The target was the gliding motility lipoprotein GldH from Bacteroidota, possibly a single domain of it.

Target sequence: MKRVLPFFALLLLFSCNKNEIFRETLKDFPENRWKTADAQTITIIIEEDIASADINLQFSHVLDPQYTVVPLVVELTSPDGKKEMLYPYLYLKDAENKSLSDCAGDVCDLIIPIKEHVKLAKGNYKLVVKNKFEGPYLPNVLALSVSVAKSK

Starting design, a 66-residue minibinder: SVEEKRKRLKELQKLLEKYVEEEGKNSEKAKKVYKEYEEILDTLTPKQKQKFGLYPLENLLEKYPD

Computed backbone of the complex, before any changes:
């Protein structure tokens, strides 16, 4: 009787594709503008303690934006209320002015690390992101996504 | 190597935060650490900075009073 073994093997393959434990995408950018005054808020739901996790931010934008670097301010609030401030930068171009984003047609995605190899307690984390672009808004913005995955 | 620079930059950031909190951001210890941090960071490409999460610290320092 061999019918059970193939089913079990398929389940293992399915499980290997699930290192990501959380993802949320914010798309409410009227006229593709992210105002510098507007905070973007995501509640990260962690269903069980994780010994080592990676938190990444994905910035989706229109092809060939007229900026090469964007400072961000990130506030991460743990379930116990502890706050951590992070000051990452979106680098859109390398030193030779080549795109660092992954583009498909007119839609580009840039992924940056926020936290790597961190222990995450069960509970809700609040992530608040603002941009410090020089001006009233950051143009050419399509989406902002947060992902959490178990570290390899 | 880039990995050695990554480790040193992380160490320098911790030292900077400590010295700024203990002695202020205009102290000699804080200024010395900040200078070394910037010098090392400037040897990295934007791609390397982004891949390893290595960033300028001026916005971090804004939260501390003079």
């Amino acid at each position: 009787m061999k019918r059970v073994l193939p089913f079990f093997a398929l389940l293992l393959l399915f499980s290997c594709n699930k290192n990501e434990i959380f993802r949320e995408t914010l798309k409410d950018f009227p006229e593709n503008r992210w105002k510098t005054a507007d905070a973007q808020t995501i509640t990260i739901i962690i269903e069980e303690d994780i010994a080592s996790a990676d938190i990444n931010l994905q910035f989706s934008h229109v092809l060939d934006p007229q900026y090469t670097v964007v400072p961000l301010v990130v506030e991460l609030t743990s379930p116990d209320g502890k706050k951590e401030m992070l000051y990452p930068y979106l680098y859109l171009k390398d030193a030779e002015n080549k795109s660092l984003s992954d583009c498909a047609g007119d839609v580009c995605d840039l992924i940056i690390p926020i936290k790597e190899h961190v222990k995450l307690a069960k509970g809700n984390y609040k992530l608040v992101v603002k941009n410090k672009f020089e001006g009233p808004y950051l143009p050419n913005v399509l989406a902002l996504s947060v992902s959490v995955a178990k570290s390899k | 190597s880039v990995e050695e620079k990554r480790k040193r930059l992380k160490e320098l950031q911790k030292l900077l935060e400590k010295y700024v909190e203990e002695e202020g951001k205009n102290s000699e210890k804080a200024k010395k650490v900040y200078k070394e941090y910037e010098e090392i960071l400037d040897t990295l490409t934007p791609k390397q900075k982004q891949k390893f999460g290595l960033y300028p610290l001026e916005n971090l320092l804004e939260k501390y009073p003079d």

Every structure and outcome here was computed, with each verdict resting on a predicted interface and none on an experiment.

The binder lay against a stretch of the target rich in tyrosine. From its third helix, Pro46, Lys49 and Gln50 gathered around target Tyr91, while Lys47 reached target Leu100. The loop that followed set Tyr55 and Pro56 against target Tyr89, and the fourth helix covered target Tyr87. Two salt bridges completed the interface, binder Arg6 to target Glu116 and binder Glu62 to target Lys132. Each step was compared with the reference, the best design up to that point.

## Step 1: Glu58 to Gln

Binder Glu58, in the fourth helix, was hydrogen-bonded to target Tyr89. Changing it to Gln was predicted to diminish binding. The amide only grazed Tyr89, and binder Asn59 lost its hydrogen bond to target Lys132. A neutral amide may have been a weaker partner for the tyrosine than the carboxylate.

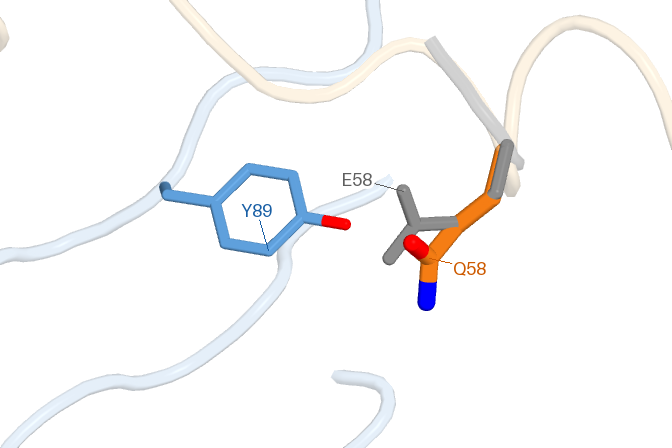
Glu58 to Gln beside target Tyr89, with the old side chain in gray, the new one in orange and target residues in blue. Dashes in these pictures mark polar contacts in a single prediction; the text goes by what most predictions agree on, which may be fewer bonds.

## Step 2: Glu58 to Met

The same Tyr89 partner, Glu58, became Met, which gave a poorer predicted binder. The binder adopted a different pose, with Met58 against target Lys27, Val107, Leu142 and Ala143. Trading a polar contact for a hydrophobic side chain may have encouraged the move.

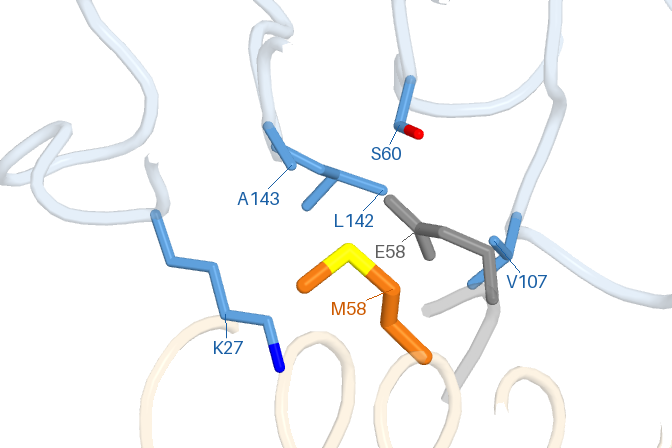
Glu58 to Met near target Lys27, Val107, Leu142 and Ala143, with the old binder overlaid on the new pose.

## Step 3: Glu62 to Arg

Binder Glu62, the fourth-helix residue paired with target Lys132, was replaced by Arg. Predicted binding diminished sharply, and the binder could not be placed reliably. The charge reversal probably turned attraction to the lysine into repulsion.

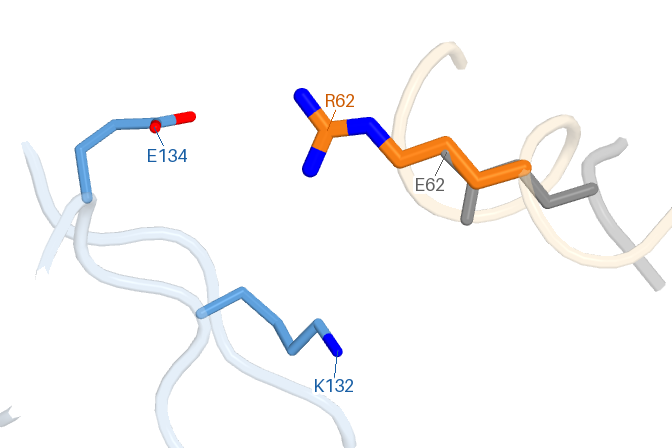
Glu62 to Arg with target Lys132 and Glu134.

## Step 4: Gln50 to Glu

In the third helix, binder Gln50 hydrogen-bonded to the backbone of target Tyr91 and nestled against Tyr91, Leu110 and Ile112. The mutation to Glu made a far poorer predicted binder, with no dependable pose. Glu keeps the shape but cannot normally donate a side-chain hydrogen bond, and its charge was likely costly among these hydrophobic neighbors.

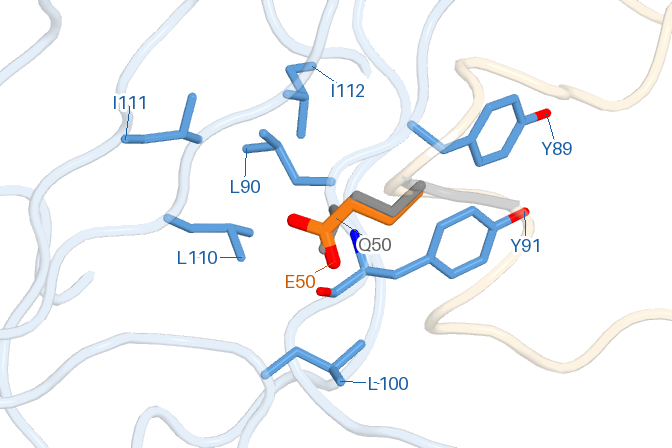
Gln50 to Glu, superimposed on the earlier pose, among target Tyr91, Leu110 and Ile112.

## Step 5: Gln13 to Lys and Leu41 to Phe

Gln13 in the binder's first helix became Lys, and Leu41 in the second became Phe. Neither original residue had a consistent target contact. Together the mutations were predicted to boost binding, and the variant became the reference.

Lys13 stayed clear of the target, and Phe41 only brushed target Tyr91. Elsewhere, the backbone of binder Leu54 gained a hydrogen bond to Tyr91, binder Tyr55 exchanged contact with Tyr91 for target Tyr87, and binder Glu58 and Asn59 lost their hydrogen bonds to target Tyr89. The benefit may have come from this resettling, but neither mutation could be credited alone.

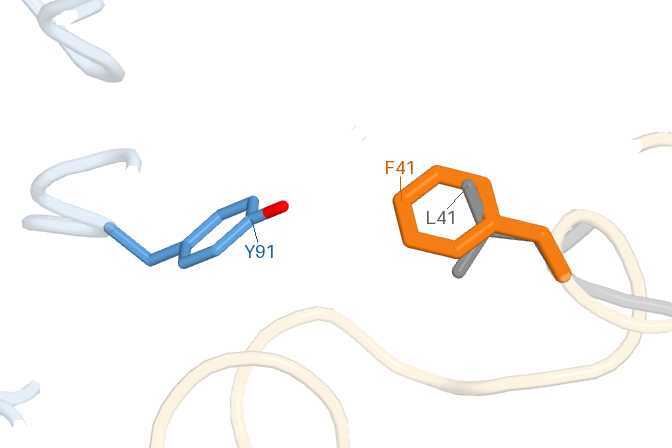
Leu41 to Phe near target Tyr91.

## Step 6: Pro46 to Lys

Binder Pro46, at the start of the third helix, rested on target Asp94. Substituting Lys was predicted to diminish binding severely, and no trustworthy pose emerged. Although Lys could in principle pair with the aspartate, proline's compact, rigid ring seemed to matter more.

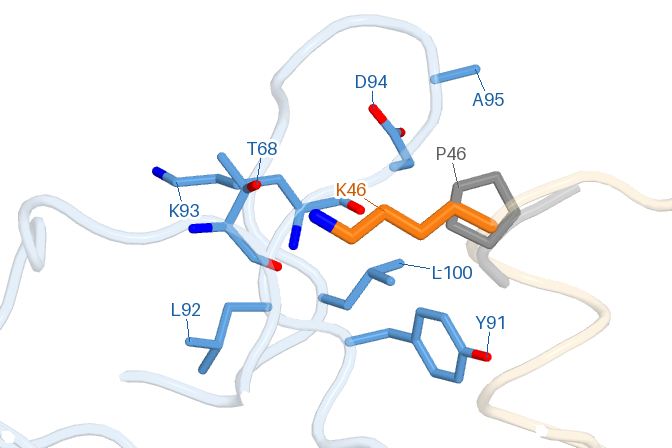
Pro46 to Lys, placed on the earlier pose, near target Tyr91, Asp94 and Ala95.

## Step 7: Leu60 to Glu

Leu60, in the binder's fourth helix, lay against target Tyr87 and was mutated to Glu. The result was a much poorer predicted binder. Glu60 still touched Tyr87, so the contact itself survived, but a carboxylate was probably a worse match for the aromatic ring than a hydrocarbon side chain.

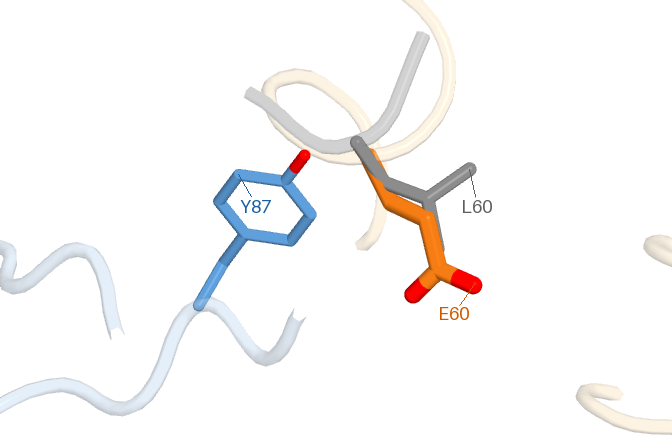
Leu60 to Glu against target Tyr87.

## Step 8: Gln50 to His

In the reference, binder Gln50 was packed against target Tyr91, Leu110 and Ile112. His in its place was predicted to boost binding and was carried forward. It kept Tyr91 and Leu110 and reached target Leu100 instead of Ile112. A modest ring that can remain neutral plausibly suited this largely hydrophobic patch.

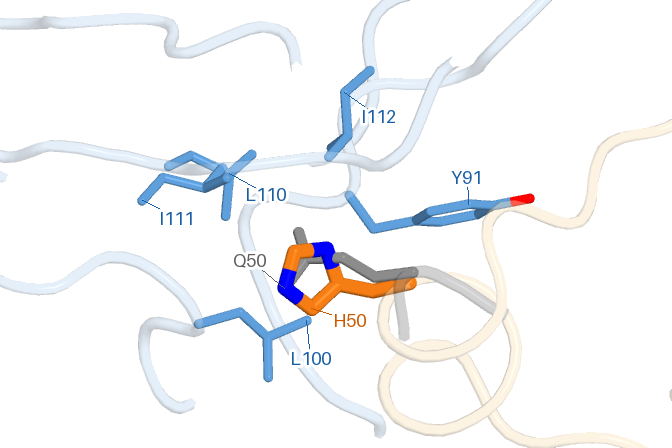
Gln50 to His among target Tyr91, Leu100, Leu110 and Ile112.

## Step 9: Pro46 to Arg

Binder Pro46, now touching target Asp94 and Ala95, was changed to Arg. This was a far poorer predicted binder, and its position on the target was uncertain. As with Lys, a long, flexible cation apparently could not replace the close fit or backbone restraint of proline.

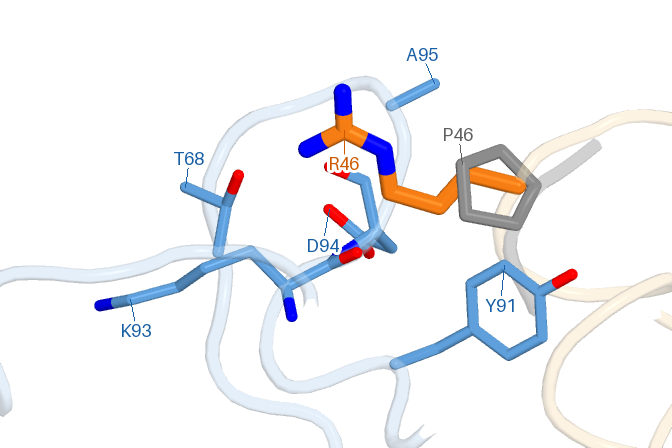
Pro46 to Arg, overlaid on the earlier pose, near target Asp94 and Ala95.

## Step 10: His50 to Trp

Binder His50, seated among target Tyr91, Leu100 and Leu110, was enlarged to Trp. The mutation was predicted to diminish binding greatly and left no reliable pose. The double ring was probably too bulky for the space.

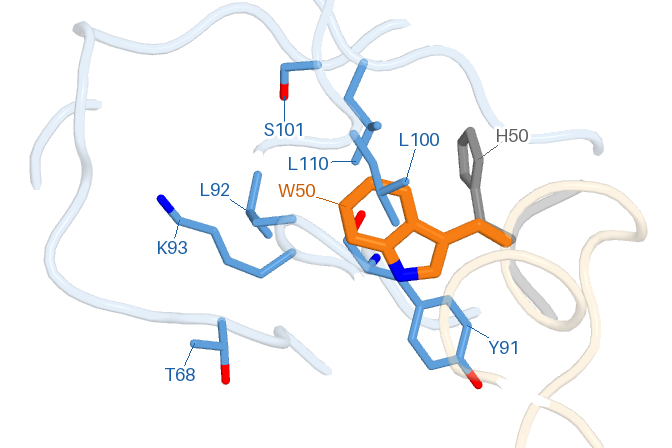
His50 to Trp, set on the earlier pose, among target Tyr91, Leu100 and Leu110.

## Step 11: Pro56 to Gly and Asn59 to Gly

Binder Pro56 met target Tyr89 from the loop, and Asn59 met target Tyr87 from the fourth helix. Both became Gly. Predicted binding diminished steeply, and the model did not settle on a pose. Removing two side chains and loosening the backbone could each have contributed, and the two positions' shares could not be separated.

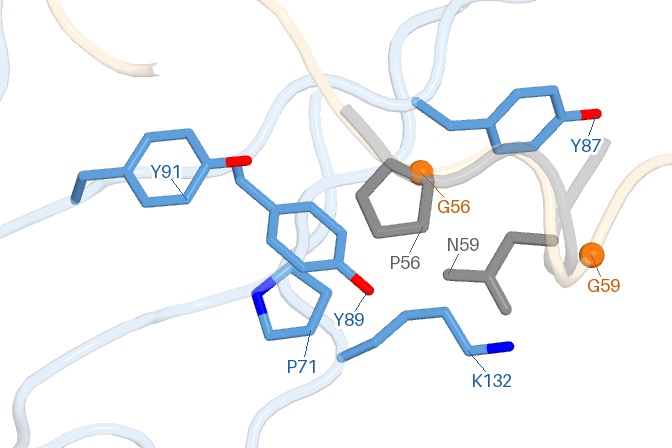
Pro56 to Gly and Asn59 to Gly, superimposed on the earlier pose, near target Tyr87, Tyr89 and Lys132.

## Step 12: His50 to Asn

Binder His50, still against target Tyr91, Leu100 and Leu110, was changed to Asn. The variant was a better predicted binder and took over as the reference.

Asn50 hydrogen-bonded to the Tyr91 backbone and touched Tyr91, Leu110 and Ile112, much as Gln had at the outset. Binder Pro46 gained contact with Tyr91 and left target Ala95, while binder Leu54 lost its backbone hydrogen bond. The shorter amide may have reached the target backbone with less crowding.

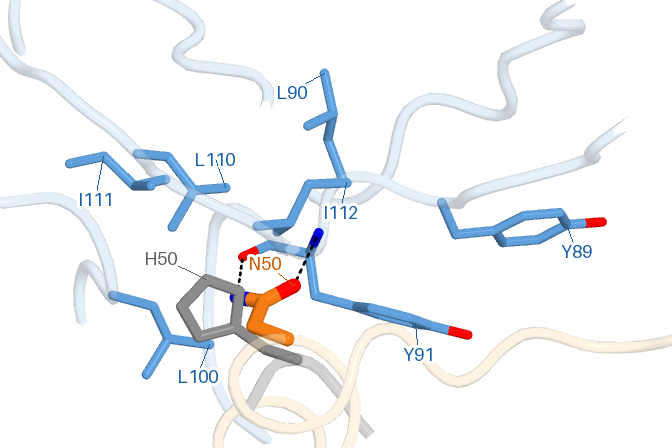
His50 to Asn with target Tyr91, Leu100, Leu110 and Ile112.

## Step 13: Leu54 to Phe

Leu54, in the binder's loop, made only glancing contact with target Tyr91. Its mutation to Phe was predicted to diminish binding. The ring came no more fully into contact, and target Lys132 lost both its hydrogen bond with binder Asn59 and its salt bridge with binder Glu62. The extra bulk may have shifted the loop and the helix after it.

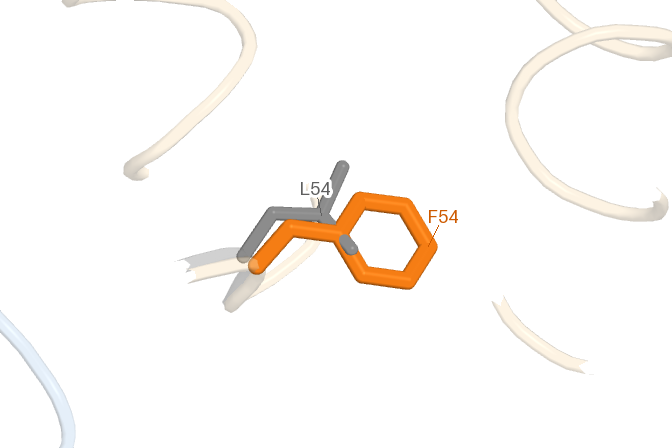
Leu54 to Phe, with no target residue near enough to draw.

## Step 14: Asn50 to Asp and Leu60 to Trp

Binder Asn50, bonded to the backbone of target Tyr91, became Asp, and Leu60, on target Tyr87, became Trp. The pair gave a much poorer predicted binder that could not be positioned with confidence. Asp may have repeated the problem of Glu at position 50, though an oversized Trp60 could also have been responsible.

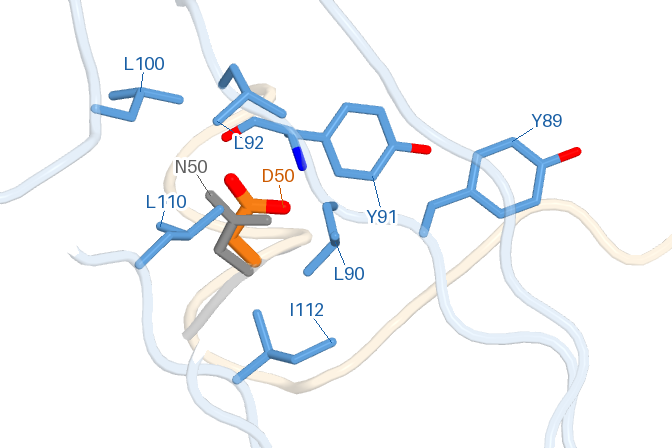
Asn50 to Asp, placed on the earlier pose, near target Tyr91, Leu110 and Ile112.

## Step 15: Tyr55 to Asn

Binder Tyr55 stretched from the loop across target Tyr87, Pro88 and Tyr89 and hydrogen-bonded to the Tyr87 backbone. Replacing it with Asn was predicted to diminish binding. Asn55 kept Pro88 and Tyr89 and bonded to the Tyr89 backbone, and binder Asn59 regained a hydrogen bond to Tyr89. These gains apparently did not repay the loss of the aromatic ring and its reach to Tyr87.

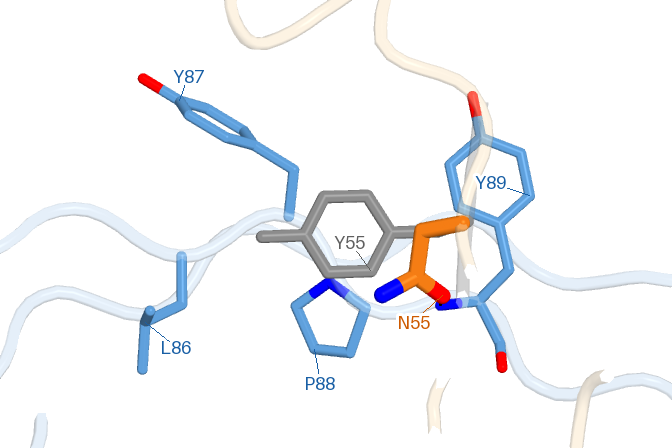
Tyr55 to Asn along target Tyr87, Pro88 and Tyr89.

## Step 16: Pro46 to Val and Lys47 to Gly

Binder Pro46, touching target Tyr91 and Asp94, became Val, while Lys47, lying on target Leu100, became Gly. A far poorer predicted binder resulted, with no credible pose. Losing the proline fitted the earlier results at that position, but Gly would also remove the Leu100 contact and could weaken the helix.

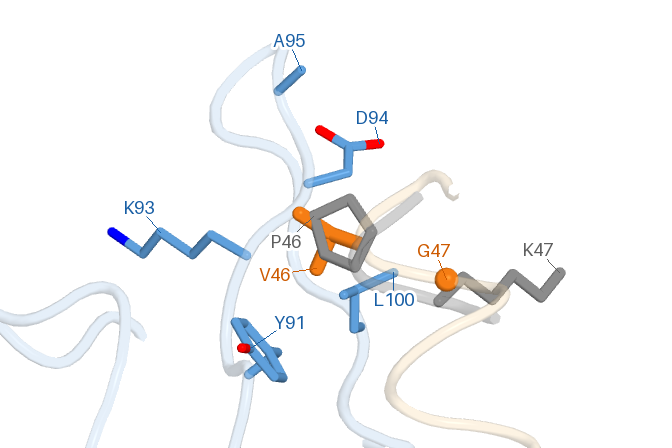
Pro46 to Val and Lys47 to Gly, overlaid on the earlier pose, near target Tyr91, Asp94 and Leu100.

## Step 17: Phe41 to Ser and Lys49 to Glu

Binder Phe41, which skimmed target Tyr91, was changed to Ser, and Lys49, which leaned on the same tyrosine, to Glu. The combination was predicted to diminish binding heavily, and the pose became unreliable. Ser may have left a gap in the binder's packing, or Glu may have suited the ring less well than Lys.

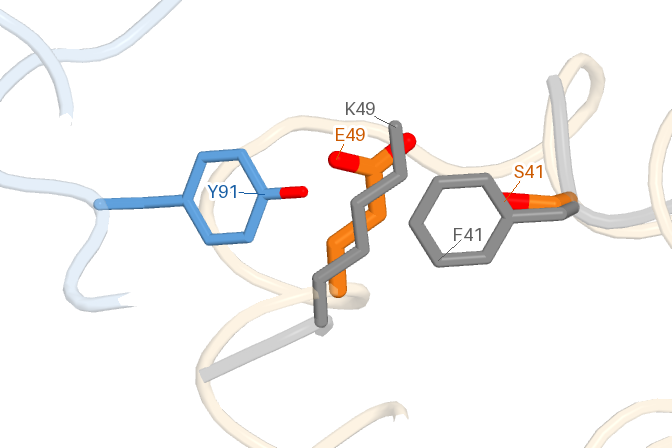
Phe41 to Ser and Lys49 to Glu, set on the earlier pose, beside target Tyr91.

## Step 18: Arg6 to His

Arg6, in the binder's first helix, formed a salt bridge with target Glu116 and was mutated to His. Predicted binding was essentially unchanged, and the reference was kept. His6 hardly reached Glu116, suggesting that this salt bridge contributed little.

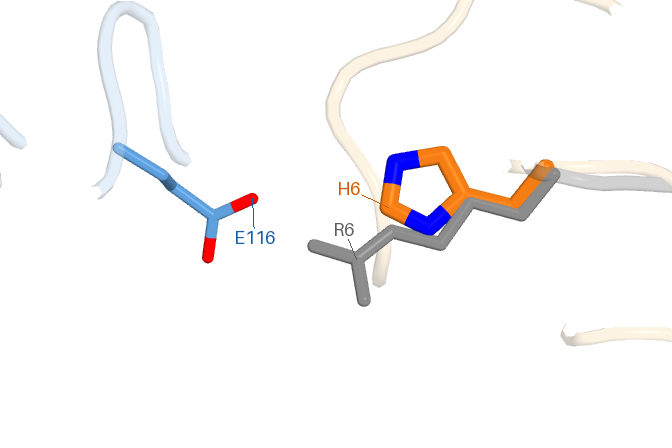
Arg6 to His near target Glu116.

## What the target wants

The best design came from step 12 and carried Gln13 to Lys, Leu41 to Phe and Gln50 to Asn. It was a far better predicted binder than the start, with a confidently modelled interface.

Final sequence: SVEEKRKRLKELKKLLEKYVEEEGKNSEKAKKVYKEYEEIFDTLTPKQKNKFGLYPLENLLEKYPD

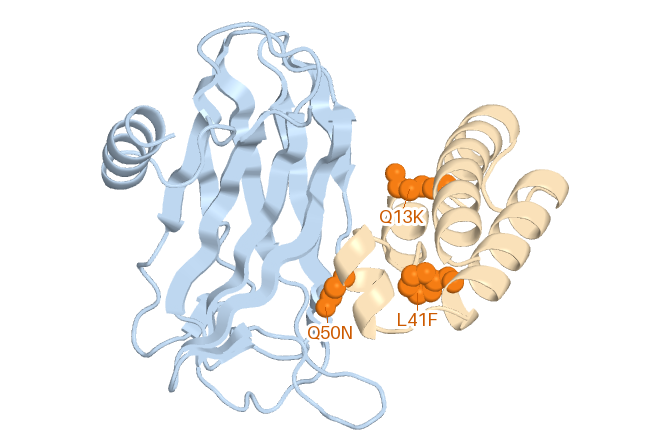
The final complex, with the target in pale blue, the binder in pale orange and side chains that differ from the start as orange spheres.

The predictions favored a binder that covered target Tyr87, Tyr89 and Tyr91. At binder position 50, they preferred a neutral side chain of modest size, with Asn, bonded to the Tyr91 backbone, ahead of His and then Gln. They also favored Pro46 at the start of the third helix, aromatic Tyr55 along target residues 87 to 89, hydrophobic Leu60 on Tyr87 and acidic Glu62 opposite Lys132. Glu58 was preferred to Gln or Met in the starting design, although its hydrogen bond later proved dispensable. The support for binder Lys13, Phe41, Lys47, Lys49, Pro56 and Asn59 came only from paired mutations, and Arg6 could give way to His.

The changes to avoid, by these predictions, were negative charge at binder positions 50 and 60, long positive side chains at 46 and 62, a small replacement for Tyr55, and large rings such as Trp at 50 or Phe at 54.